# Side-chain substitutions in a minibinder for a protein tyrosine phosphatase

The site on this protein tyrosine phosphatase posed a problem of mixed chemistry. Acidic and basic side chains lay among aromatic rings, prolines and serines, many of them on loops. A binder had to cover the nonpolar patches while finding partners for the polar groups it shielded from water. All structures and binding effects described here came from a prediction model, and none from a laboratory test.

Target sequence: MSNTDTKEYDLALGDTTVKLFIKSSDTSGINFINVHQNEVTSKGAGEHILQQFGGRMLYITHGNGTPRNVESYLNGERYEFDPNRMFDDVGAEASLREFGSVSEDALRAVRNFAERILDFLLPGQDHVIALHNNYNSPSYSFKSYFSPPLSHDVLKIYPEVCPESGTGEFFYTTVEDWFDALKQKEIFNIVLQNNKAVENDGSLSVYAGENNIWYSNVEAEHDHLEQQVDMLSAIHSVLFPNANQPLVVDL

Starting design, an 86-residue minibinder: MSLIERMKEALAEFLLEEGVDPEDIEDYFEDHGAYDRNFNPENIAEILMAVAEDEGKDLDELFFSFLDHLEDNGFTEKDIRVLFRP

A model of the two together, with the target as the first chain:
């Protein structure tokens, strides 16, 4: 019998709804969020950690299939945004403009939706671990943090010379203590966000840096499930260095 | 016109300047979601990766040439930053 529980909530977004799921196997422990529905490998890695160690994971579903961007309507007018831009008005407006027209009503709907997500994510929690995947492409990977524009967001990076391979797997953290602890393991790619200088793109990591929330993205290339599980196990050990034995599902 | 649609148009012009046949550009666009409602920067990256592989071009050089093309065609640094996504 599984000790995992999943709760569902319908969250308003303009004239539509988005489903929020909270999967948990303990009332305390690691606090995951998977904000991009298409990043299914990272959701699976998070589920693996919940089974082994407990904790909870927030994730959303919307639209048809597993789209990354959220699409909604207001009075018959369509809008679309990246949900990892929604945690500040500057980012939300930029994302709406990136993918269509922006209106005051759409911006307000996105802001209210982000506030609802944060109201589930933050109370009673002292950290957030965001679950992400990438394509290890020139547009986004660990390599992206070694040159402008993203190098301007970096306070520290390890290793200081970009590896030739494995650049889809990296931590991006707002917390120097976590950077240092992960660096001591000597096997990870790690970025420390410069919370004072980072460009405000409305992302959850920028929100966390601004609000002194202990936060890391855990990035892996799509389909790199085993690698991502290993990374999540590592940051779990940093968060809970004297943790009880993992919750074990025998059978 | 949205920023991503402006970038899609700029990508098509860039690929023409790189010597890609128009019929092949249409195939790359169709194969990598350029006509889907959810077209986004990852699709642009996928197109450039496919072109680099098929044409025997260095992917990093192709990508940075595309960024230069965007700057030359009136895209700001803030516009170009959207290609880089956490």
């Amino acid at each position: 019998m599984s000790n995992t529980d999943t709760k569902e909530y319908d969250l308003a977004l303009g004239d539509t709804t988005v489903k929020l799921f909270i999967k948990s196997s303990d009332t305390s422990g690691i606090n995951f969020i998977n904000v991009h529905q298409n990043e299914v490998t990272s959701k699976g890695a998070g589920e693996h950690i919940l089974q082994q160690f407990g904790g909870r994971m927030l994730y959303i579903t919307h639209g048809n299939g597993t789209p990354r961007n959220v699409e909604s309507y207001l009075n018959g007018e369509r809008y679309e945004f990246d949900p990892n831009r929604m945690f500040d008005d500057v980012g939300a407006e930029a994302s709406l403009r990136e993918f269509g027209s922006v209106s005051e009503d759409a911006l307000r709907a996105v802001r209210n939706f982000a506030e609802r997500i944060l109201d589930f994510l933050l109370p009673g929690q002292d950290h957030v671990i965001a679950l992400h995947n990438n394509y290890n492409s020139p547009s986004y990977s660990f390599k992206s943090y070694f040159s402008p524009p993203l190098s301007h967001d970096v306070l520290k990076i390890y290793p200081e010379v970009c590896p030739e391979s494995g650049t889809g797997e990296f931590f991006y953290t707002t917390v120097e203590d976590w950077f240092d602890a992960l660096k001591q393991k000597e096997i990870f790619n790690i970025v420390l966000q410069n919370n004072k200088a980072v460009e405000n793109d409305g992302s959850l990591s920028v929100y966390a840096g601004e609000n002194n929330i202990w936060y890391s993205n855990v990035e892996a290339e799509h389909d790199h499930l085993e690698q991502q599980v290993d990374m999540l196990s590592a940051i779990h050990s940093v968060l809970f260095p004297n943790a009880n034995q993992p919750l074990v599902v025998d059978l | 016109m949205s920023l991503i649609e402006r970038m899609k148009e700029a990508l098509a012009e860039f690929l023409l300047e790189e010597g890609v046949d128009p019929e092949d550009i249409e195939d790359y666009f169709e194969d990598h979601g350029a006509y889907d409602r959810n077209f986004n920067p990852e699709n642009i990256a996928e197109i450039l990766m496919a072109v680099a592989e098929d044409e025997g071009k260095d992917l990093d050089e192709l990508f940075f040439s595309f960024l230069d093309h965007l700057e030359d065609n009136g895209f700001t640094e803030k516009d170009i930053r959207v290609l880089f996504r956490p």

Each design carried one substitution in the binder and was compared with the parent, the best design up to that point.

## Pro86 to Arg

Replacing the C-terminal Pro86 with Arg was computed to be favorable. Proline had rested on target Tyr140 and made backbone hydrogen bonds to target Arg68 and Arg85. Arginine exchanged the Arg68 bond for one to target Asn84 and kept the other contacts. It also reached the target's Tyr172, formed a salt bridge with Asp201 and hydrogen-bonded to Ser203 and Ser205. A long side chain with a positive, hydrogen-donating tip apparently suited this aromatic and acidic patch. This design became the parent.

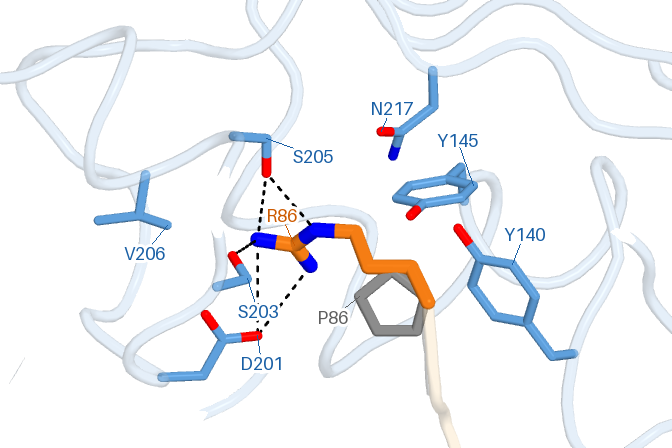
Pro86 to Arg, with the old side chain in gray, the new one in orange and target residues, including Tyr140, Asp201, Ser203 and Ser205, in blue. Each close-up shows one of several predicted models, with close polar atoms joined by dashes; a bond that most other predictions lack is treated as absent in the text.

## Leu83 to Tyr

Tyr in place of Leu83, in the fifth helix, gave a much poorer predicted binder. Both residues made the same backbone hydrogen bond to target Ser139, so their direct contacts did not explain the drop. The ring may have fitted badly within the binder itself.

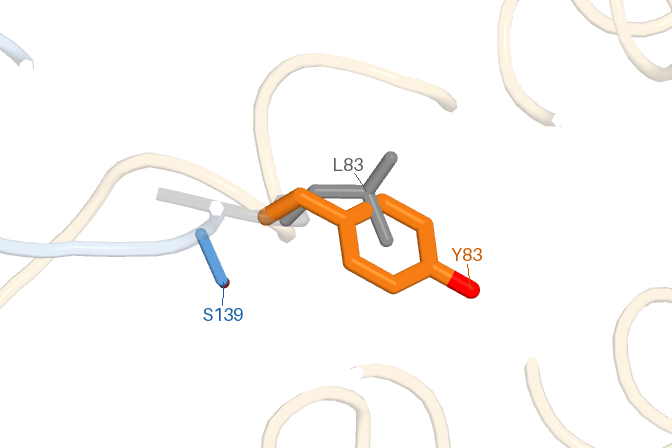
Leu83 to Tyr beside target Ser139.

## Asp60 to Gln

Changing Asp60 to Gln in the fourth helix was computed to be unfavorable. Aspartate had formed a salt bridge with target Lys143, whereas neutral glutamine only grazed that lysine and Pro138. Losing the charge pair was the likely cost.

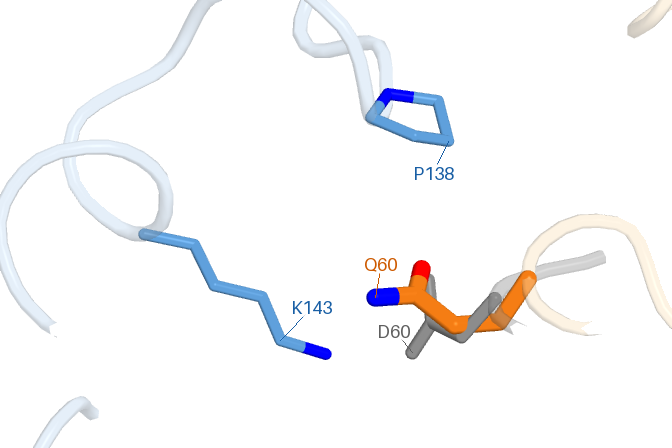
Asp60 to Gln near target Pro138 and Lys143.

## Ala45 to Thr

The design with Thr for Ala45, in the third helix, was a poorer predicted binder. Alanine had scarcely met target Ser137 and Ser139. Threonine gained a hydrogen bond to Ser139, but binder Leu83 lost its own bond to that serine, suggesting that the larger residue disturbed an existing arrangement.

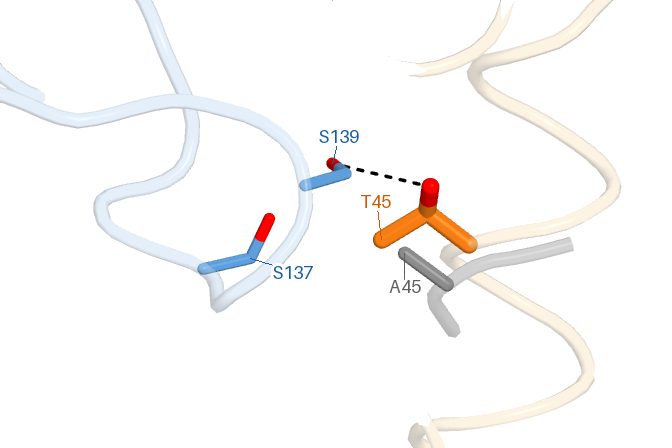
Ala45 to Thr near target Ser137 and Ser139.

## Arg37 to Glu

Reversing a loop charge, Arg37 to Glu, was unfavorable in the computation. Arginine had paired with target Glu71 despite lying near the positive target Arg78. Glutamate put a negative charge beside Glu71, probably turning attraction into repulsion.

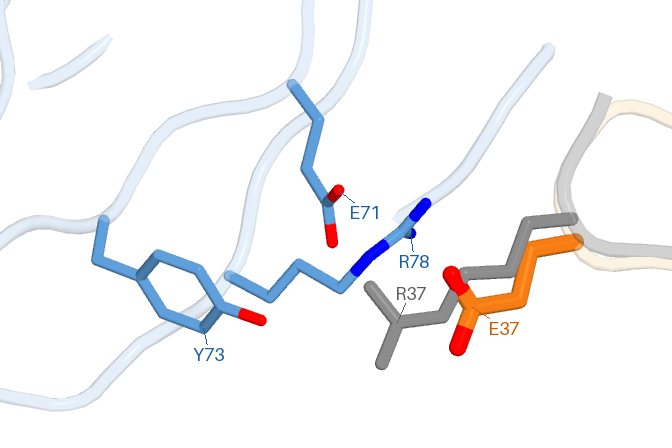
Arg37 to Glu with target Glu71, Tyr73 and Arg78.

## Phe84 to Leu

Substituting Leu for Phe84 in the fifth helix produced a poorer predicted binder. Leucine still lay against target Pro149 and Leu150 and added Ser139, but binder Arg86 lost its contacts with target Tyr172 and Ser203 while gaining His132. The aromatic ring may have filled this patch better and helped position the C terminus.

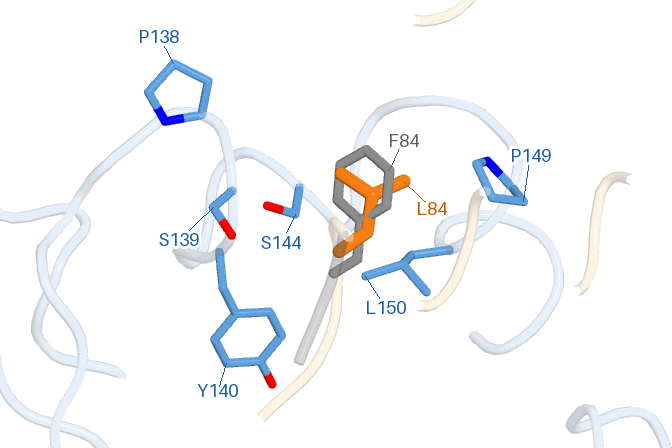
Phe84 to Leu among target residues including Ser139, Pro149 and Leu150.

## Arg85 to Lys

Changing binder Arg85, in the terminal loop, to Lys was computed to be strongly unfavorable. Arginine had formed salt bridges with target Asp82 and Glu98, although it sat close to the target's Arg68 and Arg85. Lysine made neither bridge and only brushed the surface. It may have kept the burden of a positive charge near those arginines with little in return.

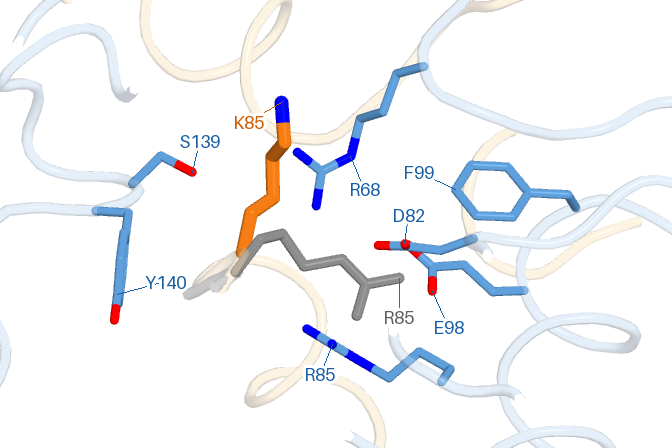
Binder Arg85 to Lys with target Arg68, Asp82, Arg85 and Glu98.

## Arg81 to Lys

Arg81 to Lys, in the fifth helix, left predicted binding about the same. Lysine gave up a salt bridge to target Asp153 and a hydrogen bond to the backbone of target Pro149. It kept the packing against Pro149 and Glu199 and formed a salt bridge with the latter, which plausibly compensated. The parent retained arginine.

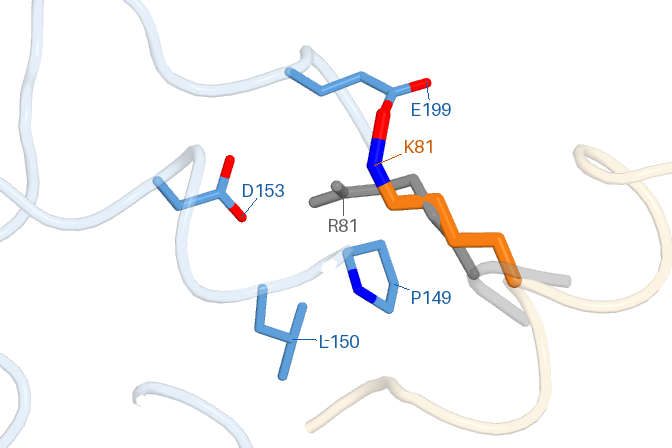
Arg81 to Lys near target Pro149, Asp153 and Glu199.

## Ile4 to Phe

Phe at Ile4, in the first helix, made a far poorer predicted binder. Isoleucine had packed against target Phe99 while its backbone hydrogen-bonded to that of target Glu98. Phenylalanine touched both residues but lost the bond, perhaps because its bulk shifted the main chain.

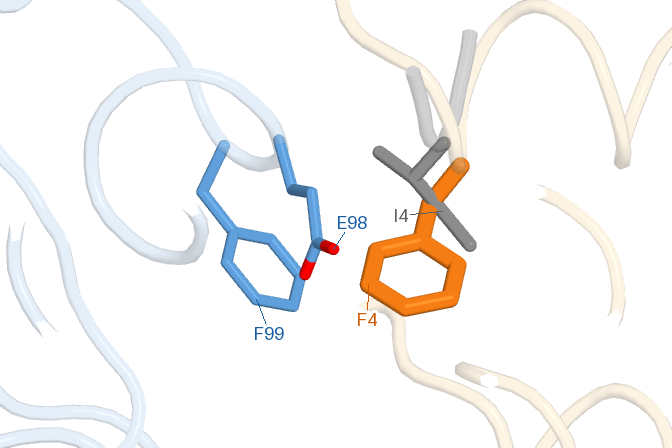
Ile4 to Phe against target Glu98 and Phe99.

## Ile4 to Leu

Ile4 to Leu was also computed to be unfavorable, though less severely. Leucine preserved the backbone bond and packed against both target Glu98 and Phe99, leaving no obvious loss at this position. Together, the two substitutions suggested a preference for isoleucine's particular branched shape.

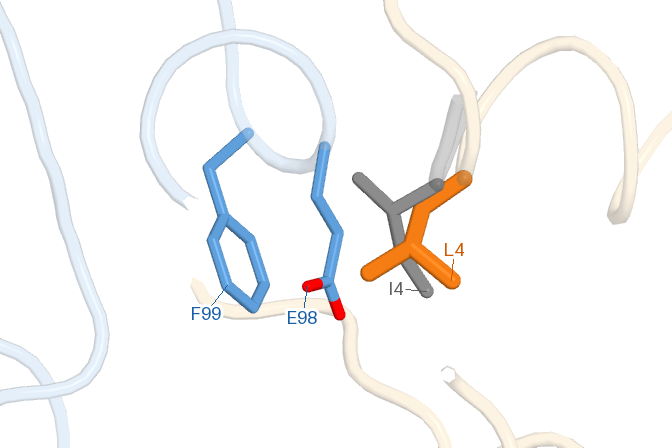
Ile4 to Leu against target Glu98 and Phe99.

## Val82 to Thr

Exchanging Val82 for Thr in the fifth helix gave a better predicted binder. Both residues leaned on target Glu98. Elsewhere, binder Pro41 gained contact with target Phe99, and binder Glu46 hydrogen-bonded to target Tyr135. A hydroxyl may suit an acidic neighbor better than a methyl does, although threonine showed no new hydrogen bond. Binder Leu3 lost a backbone bond to target Arg97, as in several poorer designs, so that loss alone was unlikely to explain their results. This design, carrying Thr82 and Arg86, became the parent.

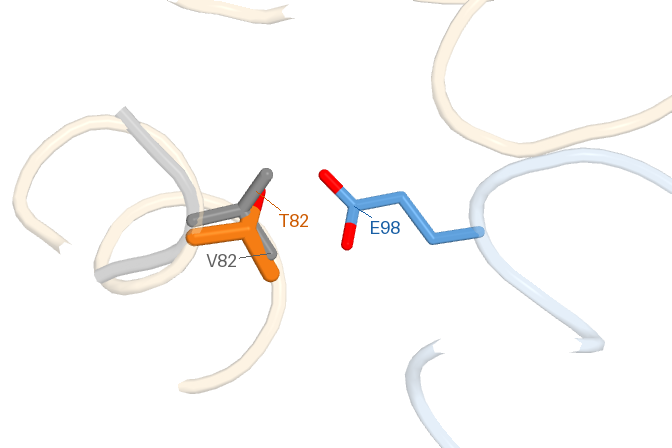
Val82 to Thr beside target Glu98.

## Leu59 to Glu

Leu59 to Glu, in the fourth helix, was computed to be roughly neutral and was not carried forward. Leucine had rested on target Pro138, which glutamate hardly reached. That nonpolar contact seemed dispensable, or was offset by new contacts from the binder's loop around Arg37.

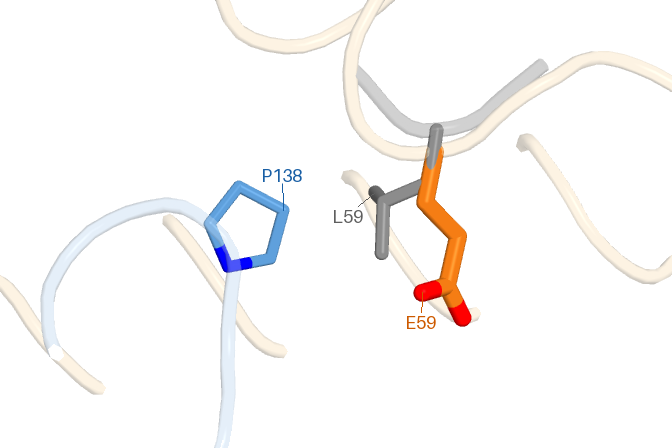
Leu59 to Glu near target Pro138.

## Leu3 to Asn

With Asn replacing Leu3 in the first helix, the design was a much poorer predicted binder. The backbone hydrogen bond to target Glu98 survived, but packing against that residue disappeared. The shorter, polar side chain presumably could not cover the nonpolar stem of the glutamate.

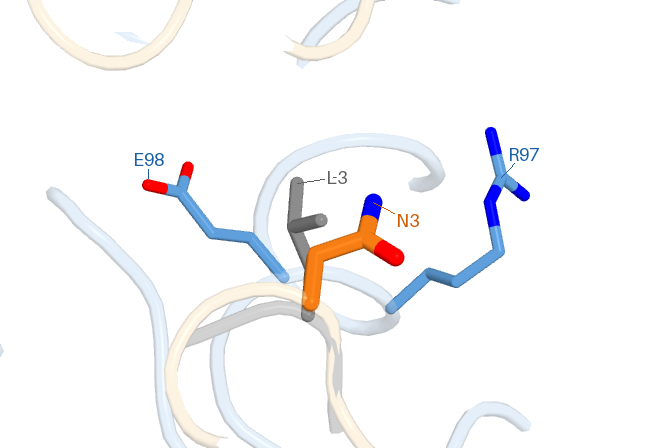
Leu3 to Asn near target Arg97 and Glu98.

## Arg85 to Ile

Changing binder Arg85 to Ile made little computed difference, and the parent was kept. In this parent, arginine no longer had its salt bridges but still lay near target Arg85. Isoleucine removed that charge, packed against target Arg68 and Ser139, and hydrogen-bonded to both through its backbone. Binder Glu42 lost a salt bridge to target Arg68 but gained bonds to Ser137 and Ser139. Positive charge thus seemed optional here, although Lys and Ile were tried in different parents.

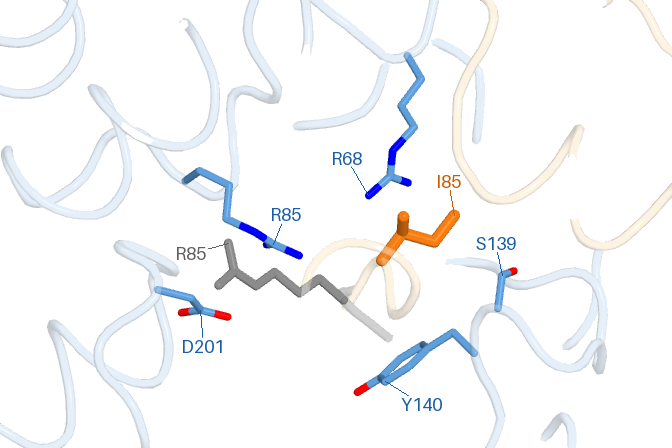
Binder Arg85 to Ile with target Arg68, Arg85, Ser139 and Tyr140.

## Phe39 to Tyr

Adding a hydroxyl to a loop residue, Phe39 to Tyr, was computed to be unfavorable. Neither ring made more than glancing contact with target Phe99. The salt bridge from binder Glu42 to target Arg68 vanished, but it had also vanished in neutral designs, so the cause remained unclear.

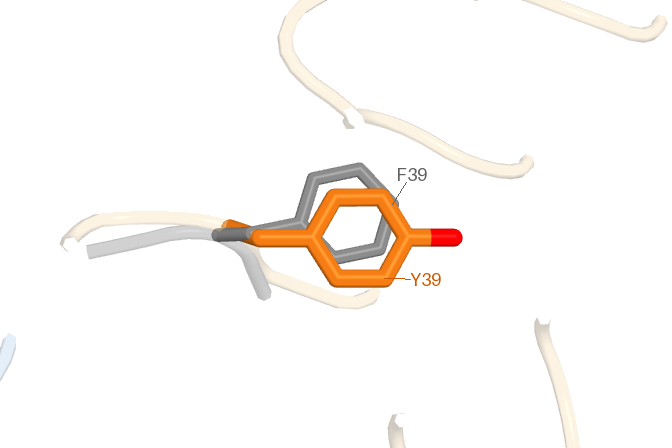
Phe39 to Tyr, with no target residue close enough to be drawn.

## Leu83 to Ser

Leu83 to Ser yielded a far poorer predicted binder. Serine hydrogen-bonded to target Glu98, but the backbone bond to target Ser139 was lost. Binder Phe84 also left target Pro149 and Leu150, and binder Arg86 lost its bond to target Asn84. New salt bridges nearby did not compensate. Since Tyr also fared badly, leucine's size and nonpolar character probably helped seat this segment.

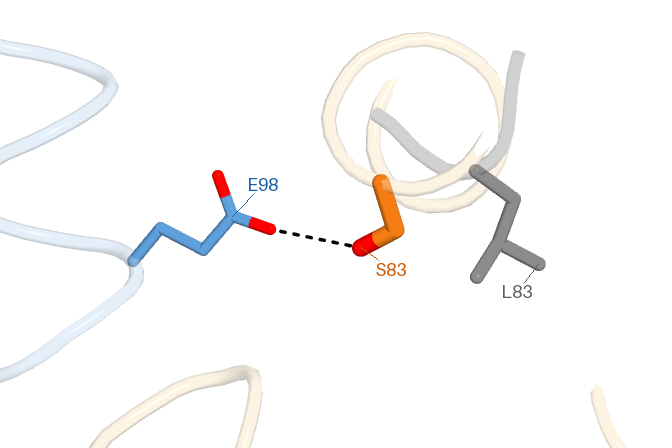
Leu83 to Ser beside target Glu98.

## Glu42 to Met

Met for Glu42, in the third helix, was about level with the parent in predicted binding and was not adopted. Packing against target Arg68 and Tyr135 persisted. The salt bridge to Arg68 disappeared along with the like-charge approach to target Glu39, and the two effects may have canceled.

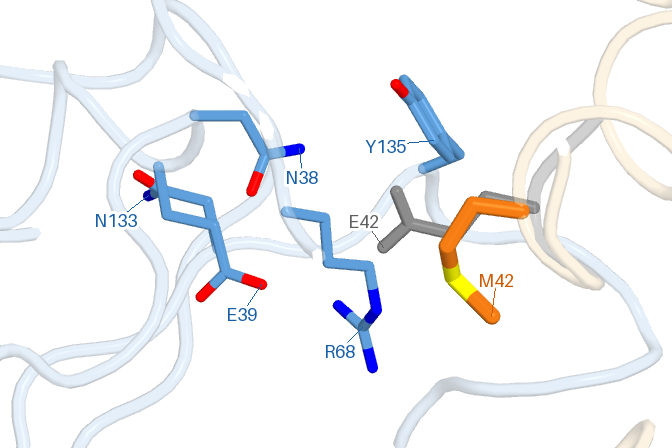
Glu42 to Met near target Glu39, Arg68 and Tyr135.

## The resulting design

The best design combined Pro86 to Arg with Val82 to Thr. It was a far better predicted binder than the starting design, and its interface was modelled with confidence.

Final sequence: MSLIERMKEALAEFLLEEGVDPEDIEDYFEDHGAYDRNFNPENIAEILMAVAEDEGKDLDELFFSFLDHLEDNGFTEKDIRTLFRR

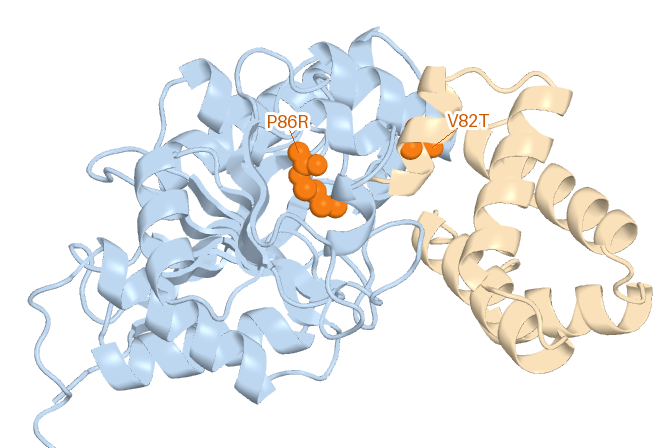
The final complex, with the target in pale blue, the binder in pale orange and the side chains that differ from the start as orange spheres.

## What the predictions favored

The predictions favored an interface held at both ends of the binder. Near the N terminus, nonpolar Leu3 and branched Ile4 met target Glu98 and Phe99. Near the C terminus, the preferences were small, polar Thr82 beside target Glu98, medium-sized nonpolar Leu83, aromatic Phe84 against target Pro149 and Leu150, and long, positive Arg86 reaching target Asp201. Between these ends, they favored a positive residue at binder position 37 for target Glu71 and a negative one at 60 for target Lys143.

Binder positions 42, 59, 81 and 85 each tolerated an alternative. The largest computed penalties came from aromatic rings at 4 or 83, short polar residues at 3 or 83, and lysine at 85. Threonine at 45 and tyrosine at 39 were also disfavored, and an added hydrogen bond did not by itself make a better predicted binder.